Ribonuclease HII is an enzyme that cuts the RNA in RNA-DNA hybrids. The site considered here spans a beta strand, the helices around it and a few loops, and the binder was a 124-residue nanobody.

Target sequence: MSRIVVGVDEAGKGPVLGPMVAAAVRADPDALPADVDDSKRVAPARREEMATRLRGDPEIRVGVGVVGVGRIDDPATDMNSLTVAAQAEAAAAVADAGDRLTVDAGDVDAARFGRRVREAVADTGTEVTVTAEHRADESYPVVGAASVVAKVERDARVASLADRHDADVGSGYPSDPTTRAFLREYVRAHGDLPDGARRSWSTCDDLLAAAEQSALGDF

Starting nanobody: QVQLVESGGGLVQPGGSLRLSCAASGFTFSKSAMNWVRQPPGKGLEWVSGIMAIKGFTDYADSVEGRFTIIRDNDKKMVYLQMTSLKTEDTAVYYCAKDKYGNSVGGSGIYDHEGQGTQVTVSS

This is the structural model for those sequences.
């Protein structure tokens, strides 16, 4: 009997630009493409090809949960709770009652994270078991596949953001010089942050403060 | 076959209110995030609001936050958009939508509409 399991992971907790995306993959691990582990260290085009293969296989279910910048910036929320929400939303899209989920833990307390994911999925009417481990994408092929899908889906949404602004926005990470240049130029041109920026991140505070200093120097 | 049927649009004056409805069938509604998108005259689709399948998660475009409320009823397989303080800029065809490639809520999703939509016109 084949063993159907569900793997869950997320991408995009740290960027200054764009959403956080979780993905869930429901499959027999033996039915996954053999190169799933290698693709997380290779070029974006290889990850995109892998995601397409996963979504095209009728024996594999793929689900996605997306948390936008509005919720990320909401002071009533926190990243640990939002990670639970994203992973649970992705899992709910693919899981059947009685499924076993392995999730990449988004909290220092992996067991608590796992219980919160299980409870959130149960709210949709689907009772599952959840095992949460740190770096589960390194140990479980279905979590590795979910990691690839999450990164591909997140990158696609950053690309859509770039298209809406008709600009190169880089990776969306604060350490990316292209991302910082985009944000700096946008604030100079418009006096405020672009749609898709995480206003609550310190990077955004720094950019707005720098623009204010330049304006004072021009009087 | 996914079916989404929108209703509740109409002509309203600025400052007015409307409640849009979306009847869903052909999929497991309780497991799906649901969204409202709109198409203003001569423009492409823009995301308005979304609600996750899991409890407690709604989100809104900046232009409508504080004025619009999204609500779901899993028993009836319905999504609503309660609109208040309407502005002429809100004039559009409104569609209920699912993310084409996932279970998204938010402007970063990729949405196709399935239904005919419902026209909202805000005019004096």
């Amino acid at each position: 009997m084949s063993r159907i399991v569900v793997g869950v992971d997320e991408a995009g907790k740290g960027p200054v630009l764009g959403p956080m995306v979780a993905a869930a993959v429901r499959a027999d691990p033996d039915a996954l493409p053999a190169d799933v582990d290698d693709s997380k260290r290779v070029a974006p085009a290889r990850r995109e090809e892998m995601a397409t293969r996963l979504r095209g296989d009728p024996e594999i279910r793929v689900g996605v949960g997306v948390v936008g910048v509005g919720r990320i910036d909401d002071p009533a929320t926190d990243m640990n709770s939002l990670t639970v929400a994203a992973q649970a939303e992705a899992a709910a899209a693919v899981a059947d009652a009685g499924d076993r989920l392995t999730v990449d833990a988004g909290d220092v307390d992996a067991a608590r994270f796992g219980r919160r994911v299980r409870e959130a999925v149960a709210d949709t009417g689907t009772e599952v078991t959840v095992t949460a481990e740190h770096r589960a994408d390194e140990s479980y092929p279905v979590v590795g596949a979910a990691s690839v899908v999450a990164k591909v889906e997140r990158d696609a949404r950053v690309a859509s953001l770039a298209d809406r602004h008709d600009a190169d926005v880089g990776s969306g990470y604060p350490s990316d010089p292209t991302t910082r240049a985009f944000l700096r130029e946008y604030v100079r041109a418009h006096g405020d942050l672009p749609d898709g920026a995480r206003r609550s991140w310190s990077t955004c505070d720094d950019l707005l403060a720098a623009a204010e200093q330049s304006a004072l120097g021009d009087f | 076959q996914v079916q989404l049927v929108e209703s509740g649009g109409g002509l309203v004056q600025p400052g007015g209110s409307l409640r849009l409805s979306c009847a869903a069938s052909g999929f497991t509604f309780s497991k799906s995030a649901m969204n409202w998108v709109r198409q203003p005259p001569g423009k492409g689709l823009e995301w308005v609001s979304g609600i996750m399948a899991i409890k407690g998660f709604t989100d809104y475009a900046d232009s409508v936050e504080g004025r619009f409320t999204i609500i779901r009823d899993n028993d009836k397989k319905m999504v609503y958009l309660q609109m208040t303080s309407l502005k002429t800029e809100d004039t559009a065809v409104y569609y209920c939508a699912k993310d084409k490639y996932g279970n998204s809520v938010g402007g970063s999703g990729i949405y196709d509409h399935e239904g005919q939509g419902t026209q909202v016109t805000v005019s004096s």

All structures and binding effects here were computed from models, not measured. Residues are numbered sequentially along each chain, without an antibody numbering scheme. Each step made its swaps in the running best, which at first was the starting nanobody.

Step 1 combined F57->W and N103->F. F57 lay against target R71, L82 and A85, while N103 hydrogen-bonded to target E89 and the backbone of V64. The pair weakened predicted binding. W57 traded target R71 for S81, and F103 rested on target A93 without the old hydrogen bonds. Losing those bonds with nothing in return may have hurt, as may the larger ring at 57.

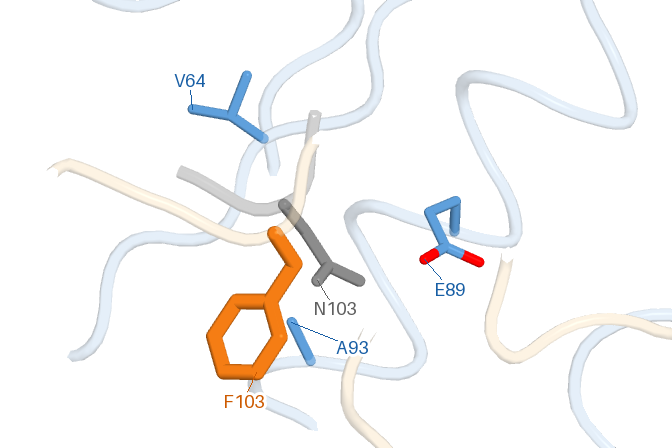
N103->F near target V64, E89 and A93, with the old side chain in gray, the new one in orange and target residues in blue. These views use one predicted model apiece and draw its polar contacts as dashes; a bond that most other predictions lack is treated as absent in the text.

In step 2, the binder was modified through G56->N and D59->V. Both old residues met target R71, the glycine through a backbone hydrogen bond. Predicted affinity fell sharply, and no reliable bound arrangement emerged. Glycine permits unusual backbone angles, so its loss may have strained the loop, though removing the acid beside an arginine could also have mattered.

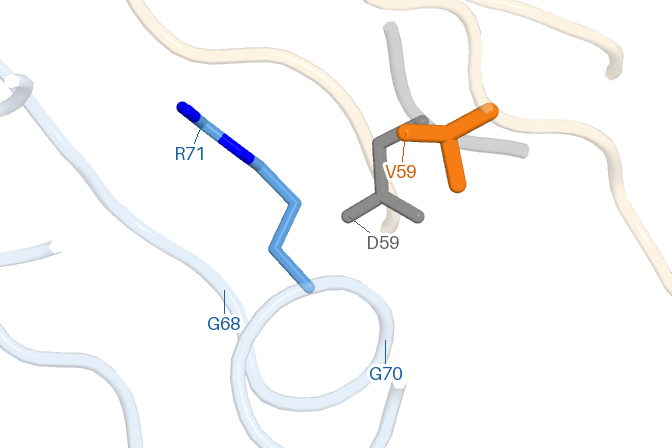
D59->V beside target G68, G70 and R71.

Step 3 tried K31->Q and I54->T. K31 hydrogen-bonded to the backbone of target A95. I54 nestled among target A85, A88 and A120, with its backbone bonded to E89. With these swaps, the complex was expected to form far less readily, and the nanobody's placement became uncertain. A polar threonine probably suited the alanine patch poorly, but the lysine's share of the loss is unknown.

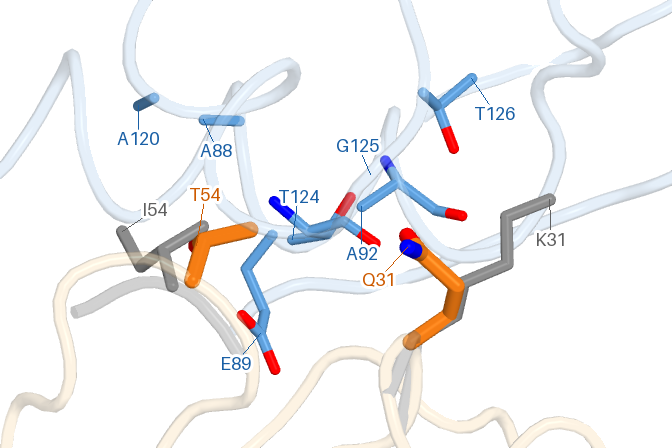
I54->T and K31->Q, laid onto the earlier design's pose, near target A88, E89, A92 and A120.

Step 4 made G102->S and I110->F, at residues that only grazed target V64 and R157, respectively. When these were applied, modelled binding went down steeply. No dependable structure resulted, and such faint original contacts do not explain the drop.

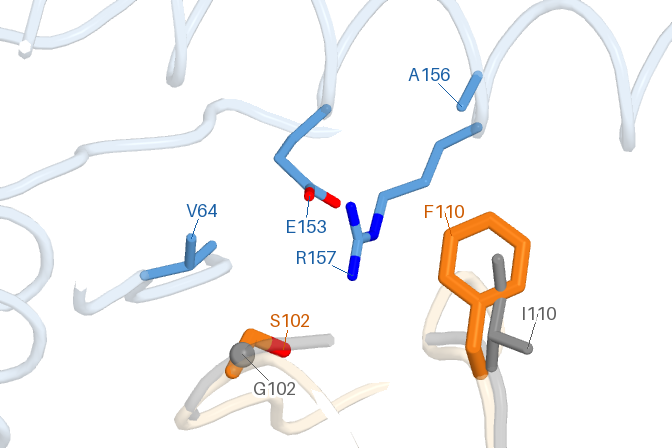
G102->S and I110->F with target V64, E153, A156 and R157.

Step 5 paired N103->R with I110->Q, replacing the asparagine bonded to target V64 and E89 and the isoleucine that brushed R157. Predicted affinity was greatly diminished versus the running best. The variant could not be placed with confidence. Arginine might look like a partner for target E89, but it may have been too long for this spot beside the strand.

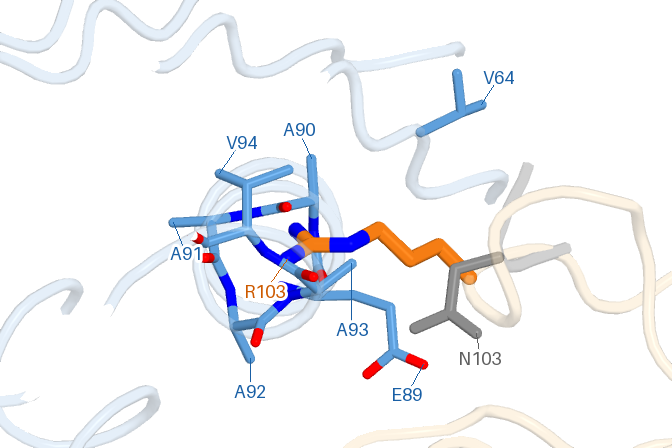
N103->R, overlaid on the earlier design's pose, with target V64 and E89 through V94.

Step 6 brought G56->S and F57->L. The glycine's backbone bonded to target R71, and the ring touched R71, L82 and A85. These swaps weakened computed binding and left the bound geometry unresolved. Leucine may have covered that surface less well than a flat ring, or the loop may have needed its glycine.

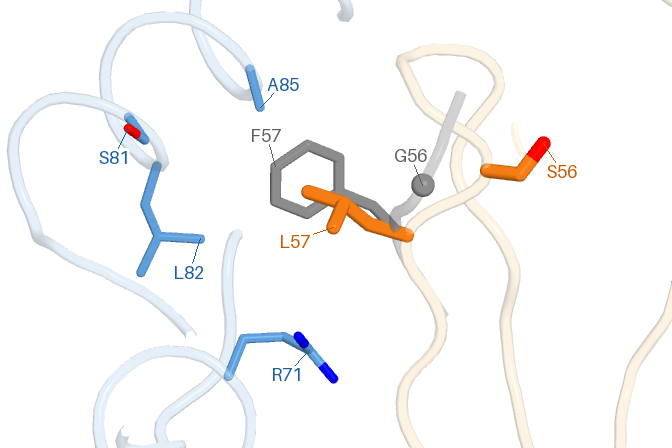
F57->L and G56->S near target R71, S81, L82 and A85.

Step 7 modified the binder through A53->S and N103->H. A53 reached target E89 with a backbone hydrogen bond, and N103 bonded to target E89 and V64. Predicted affinity held about steady, so the starting design remained the running best. H103 gave up the asparagine's bonds and leaned on target A93, while S53 added a hydrogen bond to target E89 and binder M52 gained contact with target A85. The gains plausibly offset the losses.

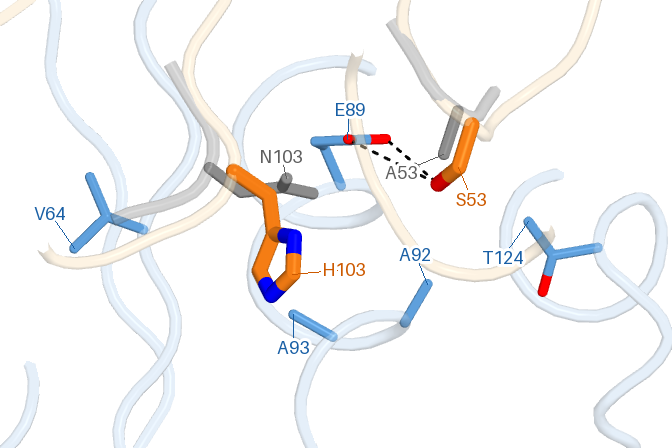
N103->H and A53->S among target V64, E89, A92, A93 and T124.

Step 8 tried G102->A and G106->S. G102 only skimmed target V64, and G106 had no consistent partner. With these swaps, the complex was predicted to form more readily, and the variant became the running best. A102 now sat against target V64, and S106 lightly touched target V66 and G68. The added methyl group likely filled a small hydrophobic gap, and replacing glycines may also have steadied the loop.

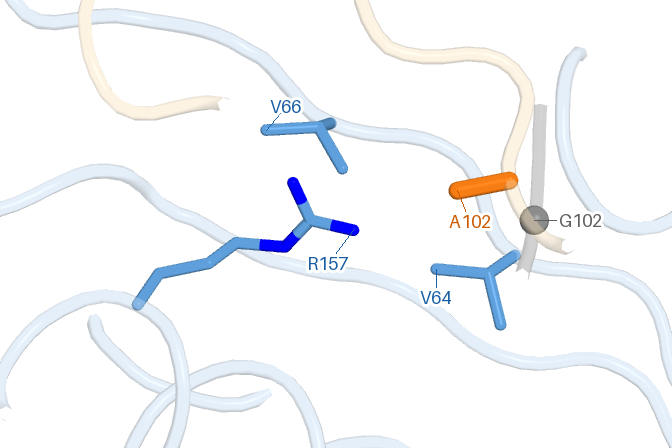
G102->A with target V64, V66 and R157.

Step 9 made K55->Q and S108->W. K55 lay against target D123, and S108 against target P19. Once they were applied, predicted binding went far down, with no trustworthy pose to inspect. Tryptophan may have crowded the space by the proline, while glutamine removed a positive charge next to an acid.

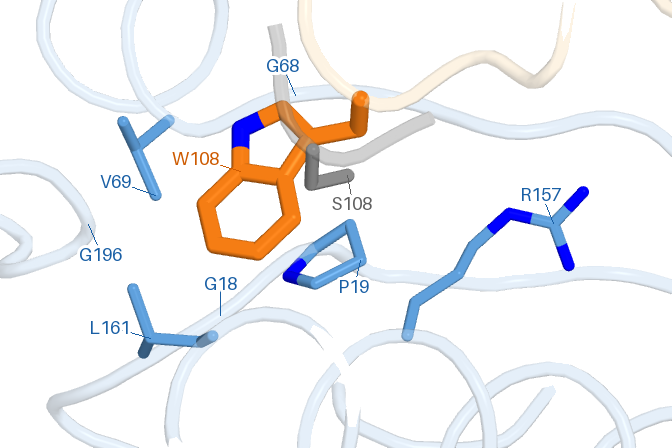
S108->W near target P19, R157, L161 and G196.

Step 10 combined S106->D and G109->T. S106 made glancing contact with target V66 and G68, as G109 did with target R157. Computed affinity improved greatly over the running best, and both swaps were carried forward. D106 settled onto target V66 and G68, and T109 hydrogen-bonded to target R157. Nearby, binder V105 gained a backbone-to-backbone bond with target G68, and the backbone of binder S108 bonded to target R164. This suggests the whole loop became better seated, though neither swap can be credited alone.

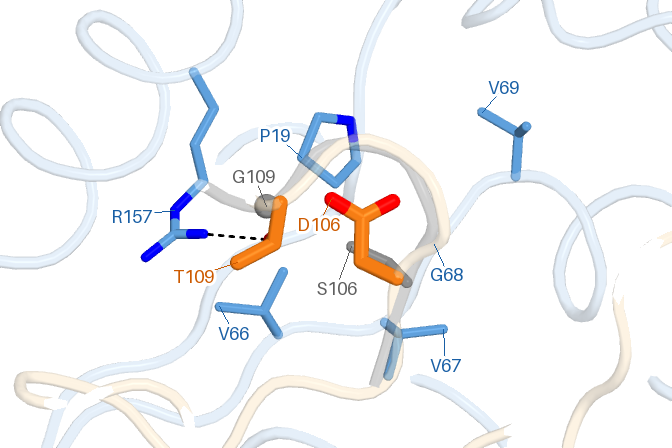
S106->D and G109->T with target P19, V66, G68 and R157.

Step 11 introduced D59->E and S104->F. D59 touched target G70 and R71 and hydrogen-bonded to the arginine's backbone, while S104 rested on target V66. The pair strongly weakened modelled binding. E59 kept only its packing against target R71, and F104 found no stable contact. Binder S30 gained a bond to the backbone of target T124, but binder F57 lost target V67 and L82, and binder D99 lost its salt bridge to target R157. The larger side chains probably shifted the nanobody out of position.

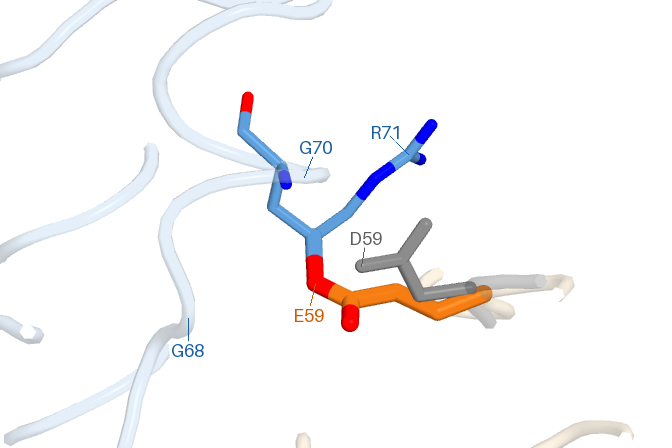
D59->E beside target G68, G70 and R71.

In step 12, the changes were I54->V and F57->M. I54 occupied the target's alanine patch, and F57 contacted target V67, R71, L82 and A85. Predicted affinity fell a long way. V54 kept the isoleucine's partners, but M57 held only target R71 and L82, and binder K55 parted from target D123. New contacts from binder M52 and N103 apparently did not compensate. Thinner hydrophobic packing is a likely cause.

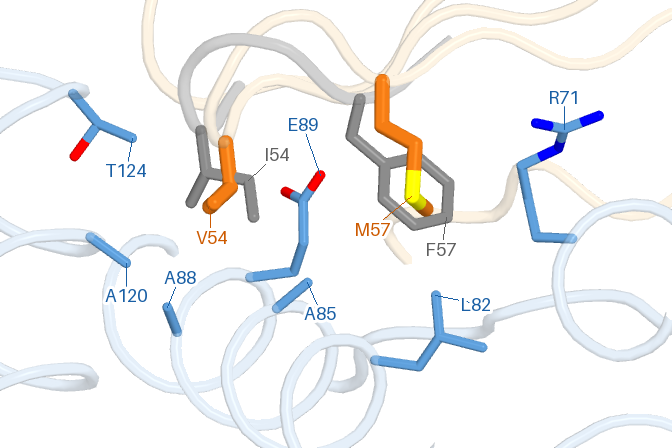
I54->V and F57->M with target R71, L82, A85, A88 and A120.

Step 13 tried I54->F and N103->Y. I54 touched target A85, A88 and A120, and N103 by now bonded to the backbones of target V64 and V66 as well as to E89. After these swaps, the complex was expected to form much less readily. No convincing pose emerged, perhaps because one or both aromatic rings were too bulky for these close-fitting positions.

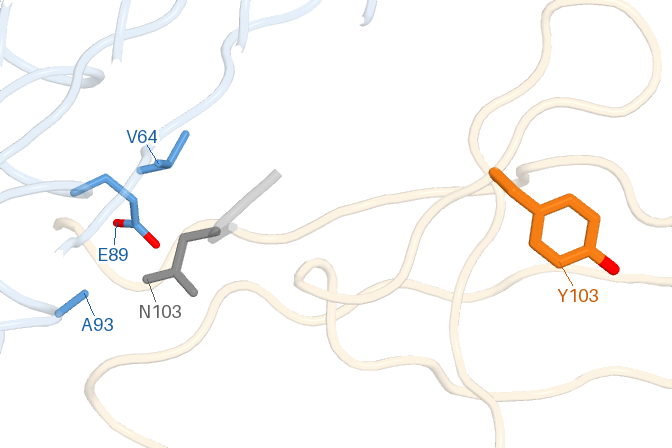
N103->Y, placed on the earlier design's pose, with target V64, E89 and A93.

Step 14 made D106->Y and T109->W. D106 lay along target V66 and G68, and T109 bonded to target R157. With both applied, computed binding went down heavily, and the binding mode was unclear. Large rings in place of short polar groups may have kept the loop from lying close to the target.

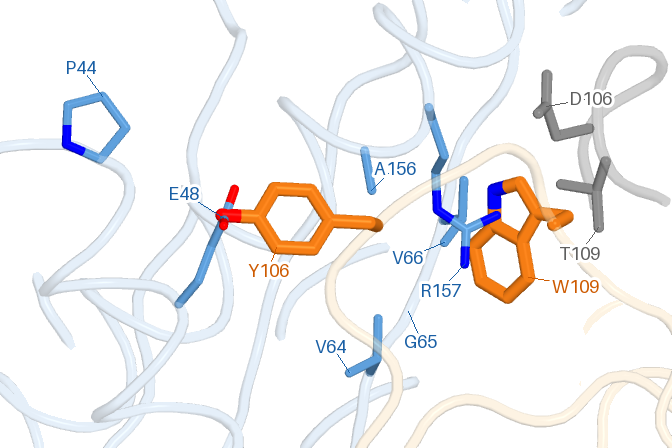
D106->Y and T109->W, laid onto the earlier design's pose, near target P44, E48, V66 and R157.

Step 15 paired S108->I with T109->R. The backbone of S108 hydrogen-bonded to target R164, and T109 to target R157. Predicted affinity was much diminished versus the running best, and the models gave no reliable complex. A new arginine near those target arginines would probably be repelled, and isoleucine may have added crowding.

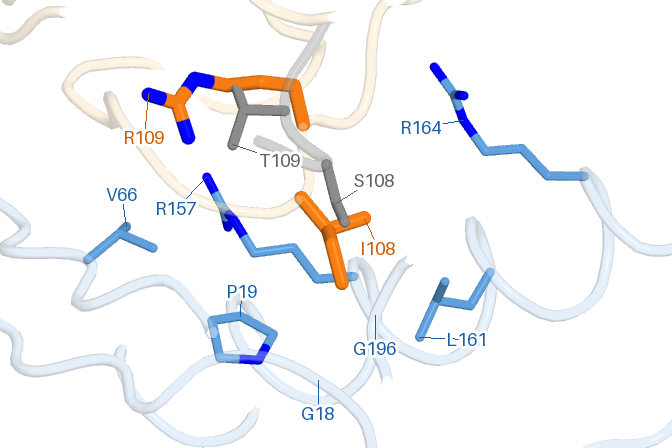
S108->I and T109->R among target P19, R157, L161 and R164.

Step 16 combined I54->R and S104->G, replacing the side chains on the target's alanine patch and on its V66. The swaps greatly weakened predicted binding, leaving no well-defined pose. A long, charged side chain likely fitted the nonpolar patch badly, and glycine may have loosened the loop along the strand.

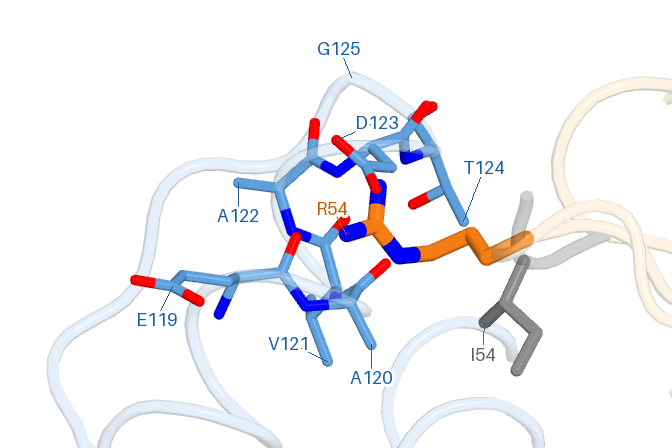
I54->R, overlaid on the earlier design's pose, beside target E119 through G125.

The best design overall was the one from step 10. It carried G102->A, G106->D (by way of serine) and G109->T, and was predicted to bind far better than the start, with a confidently modelled interface.

Final nanobody: QVQLVESGGGLVQPGGSLRLSCAASGFTFSKSAMNWVRQPPGKGLEWVSGIMAIKGFTDYADSVEGRFTIIRDNDKKMVYLQMTSLKTEDTAVYYCAKDKYANSVDGSTIYDHEGQGTQVTVSS

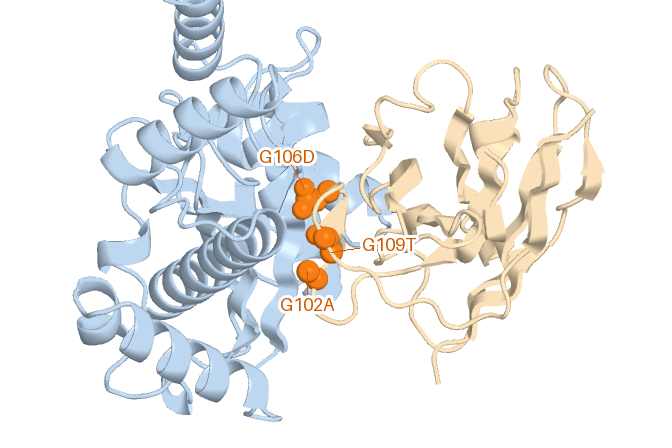
The whole final complex, with the target in pale blue, the binder in pale orange and the side chains that differ from the start as orange spheres.

The predictions favor a binder that lays a loop of compact side chains along the target's V64 to G68 stretch. Binder N103 and V105 supplied the backbone pairing, with N103 also bonding to target E89, while binder A102, S104 and D106 fitted closely alongside. Histidine at 103 was tolerated in company with A53->S. Facing target R157 and R164, the favored residues were acidic or small and polar: D99 for a salt bridge, and S108 and T109 for hydrogen bonds.

On the neighboring helices, the predictions favor well-sized hydrophobic groups, with binder I54 on the alanine patch and F57 across target V67, R71, L82 and A85. Around them, the best design kept binder K31, G56 and D59, along with M52 and A53 at target E89 and K55 at target D123.

Because swaps came in pairs, the warnings for individual positions are inferences. Still, the predictions argue against bulky aromatics at binder 103, 104, 106, 108 and 109, against arginine at 54, 103 or 109, and against shrinking or enlarging I54 and F57.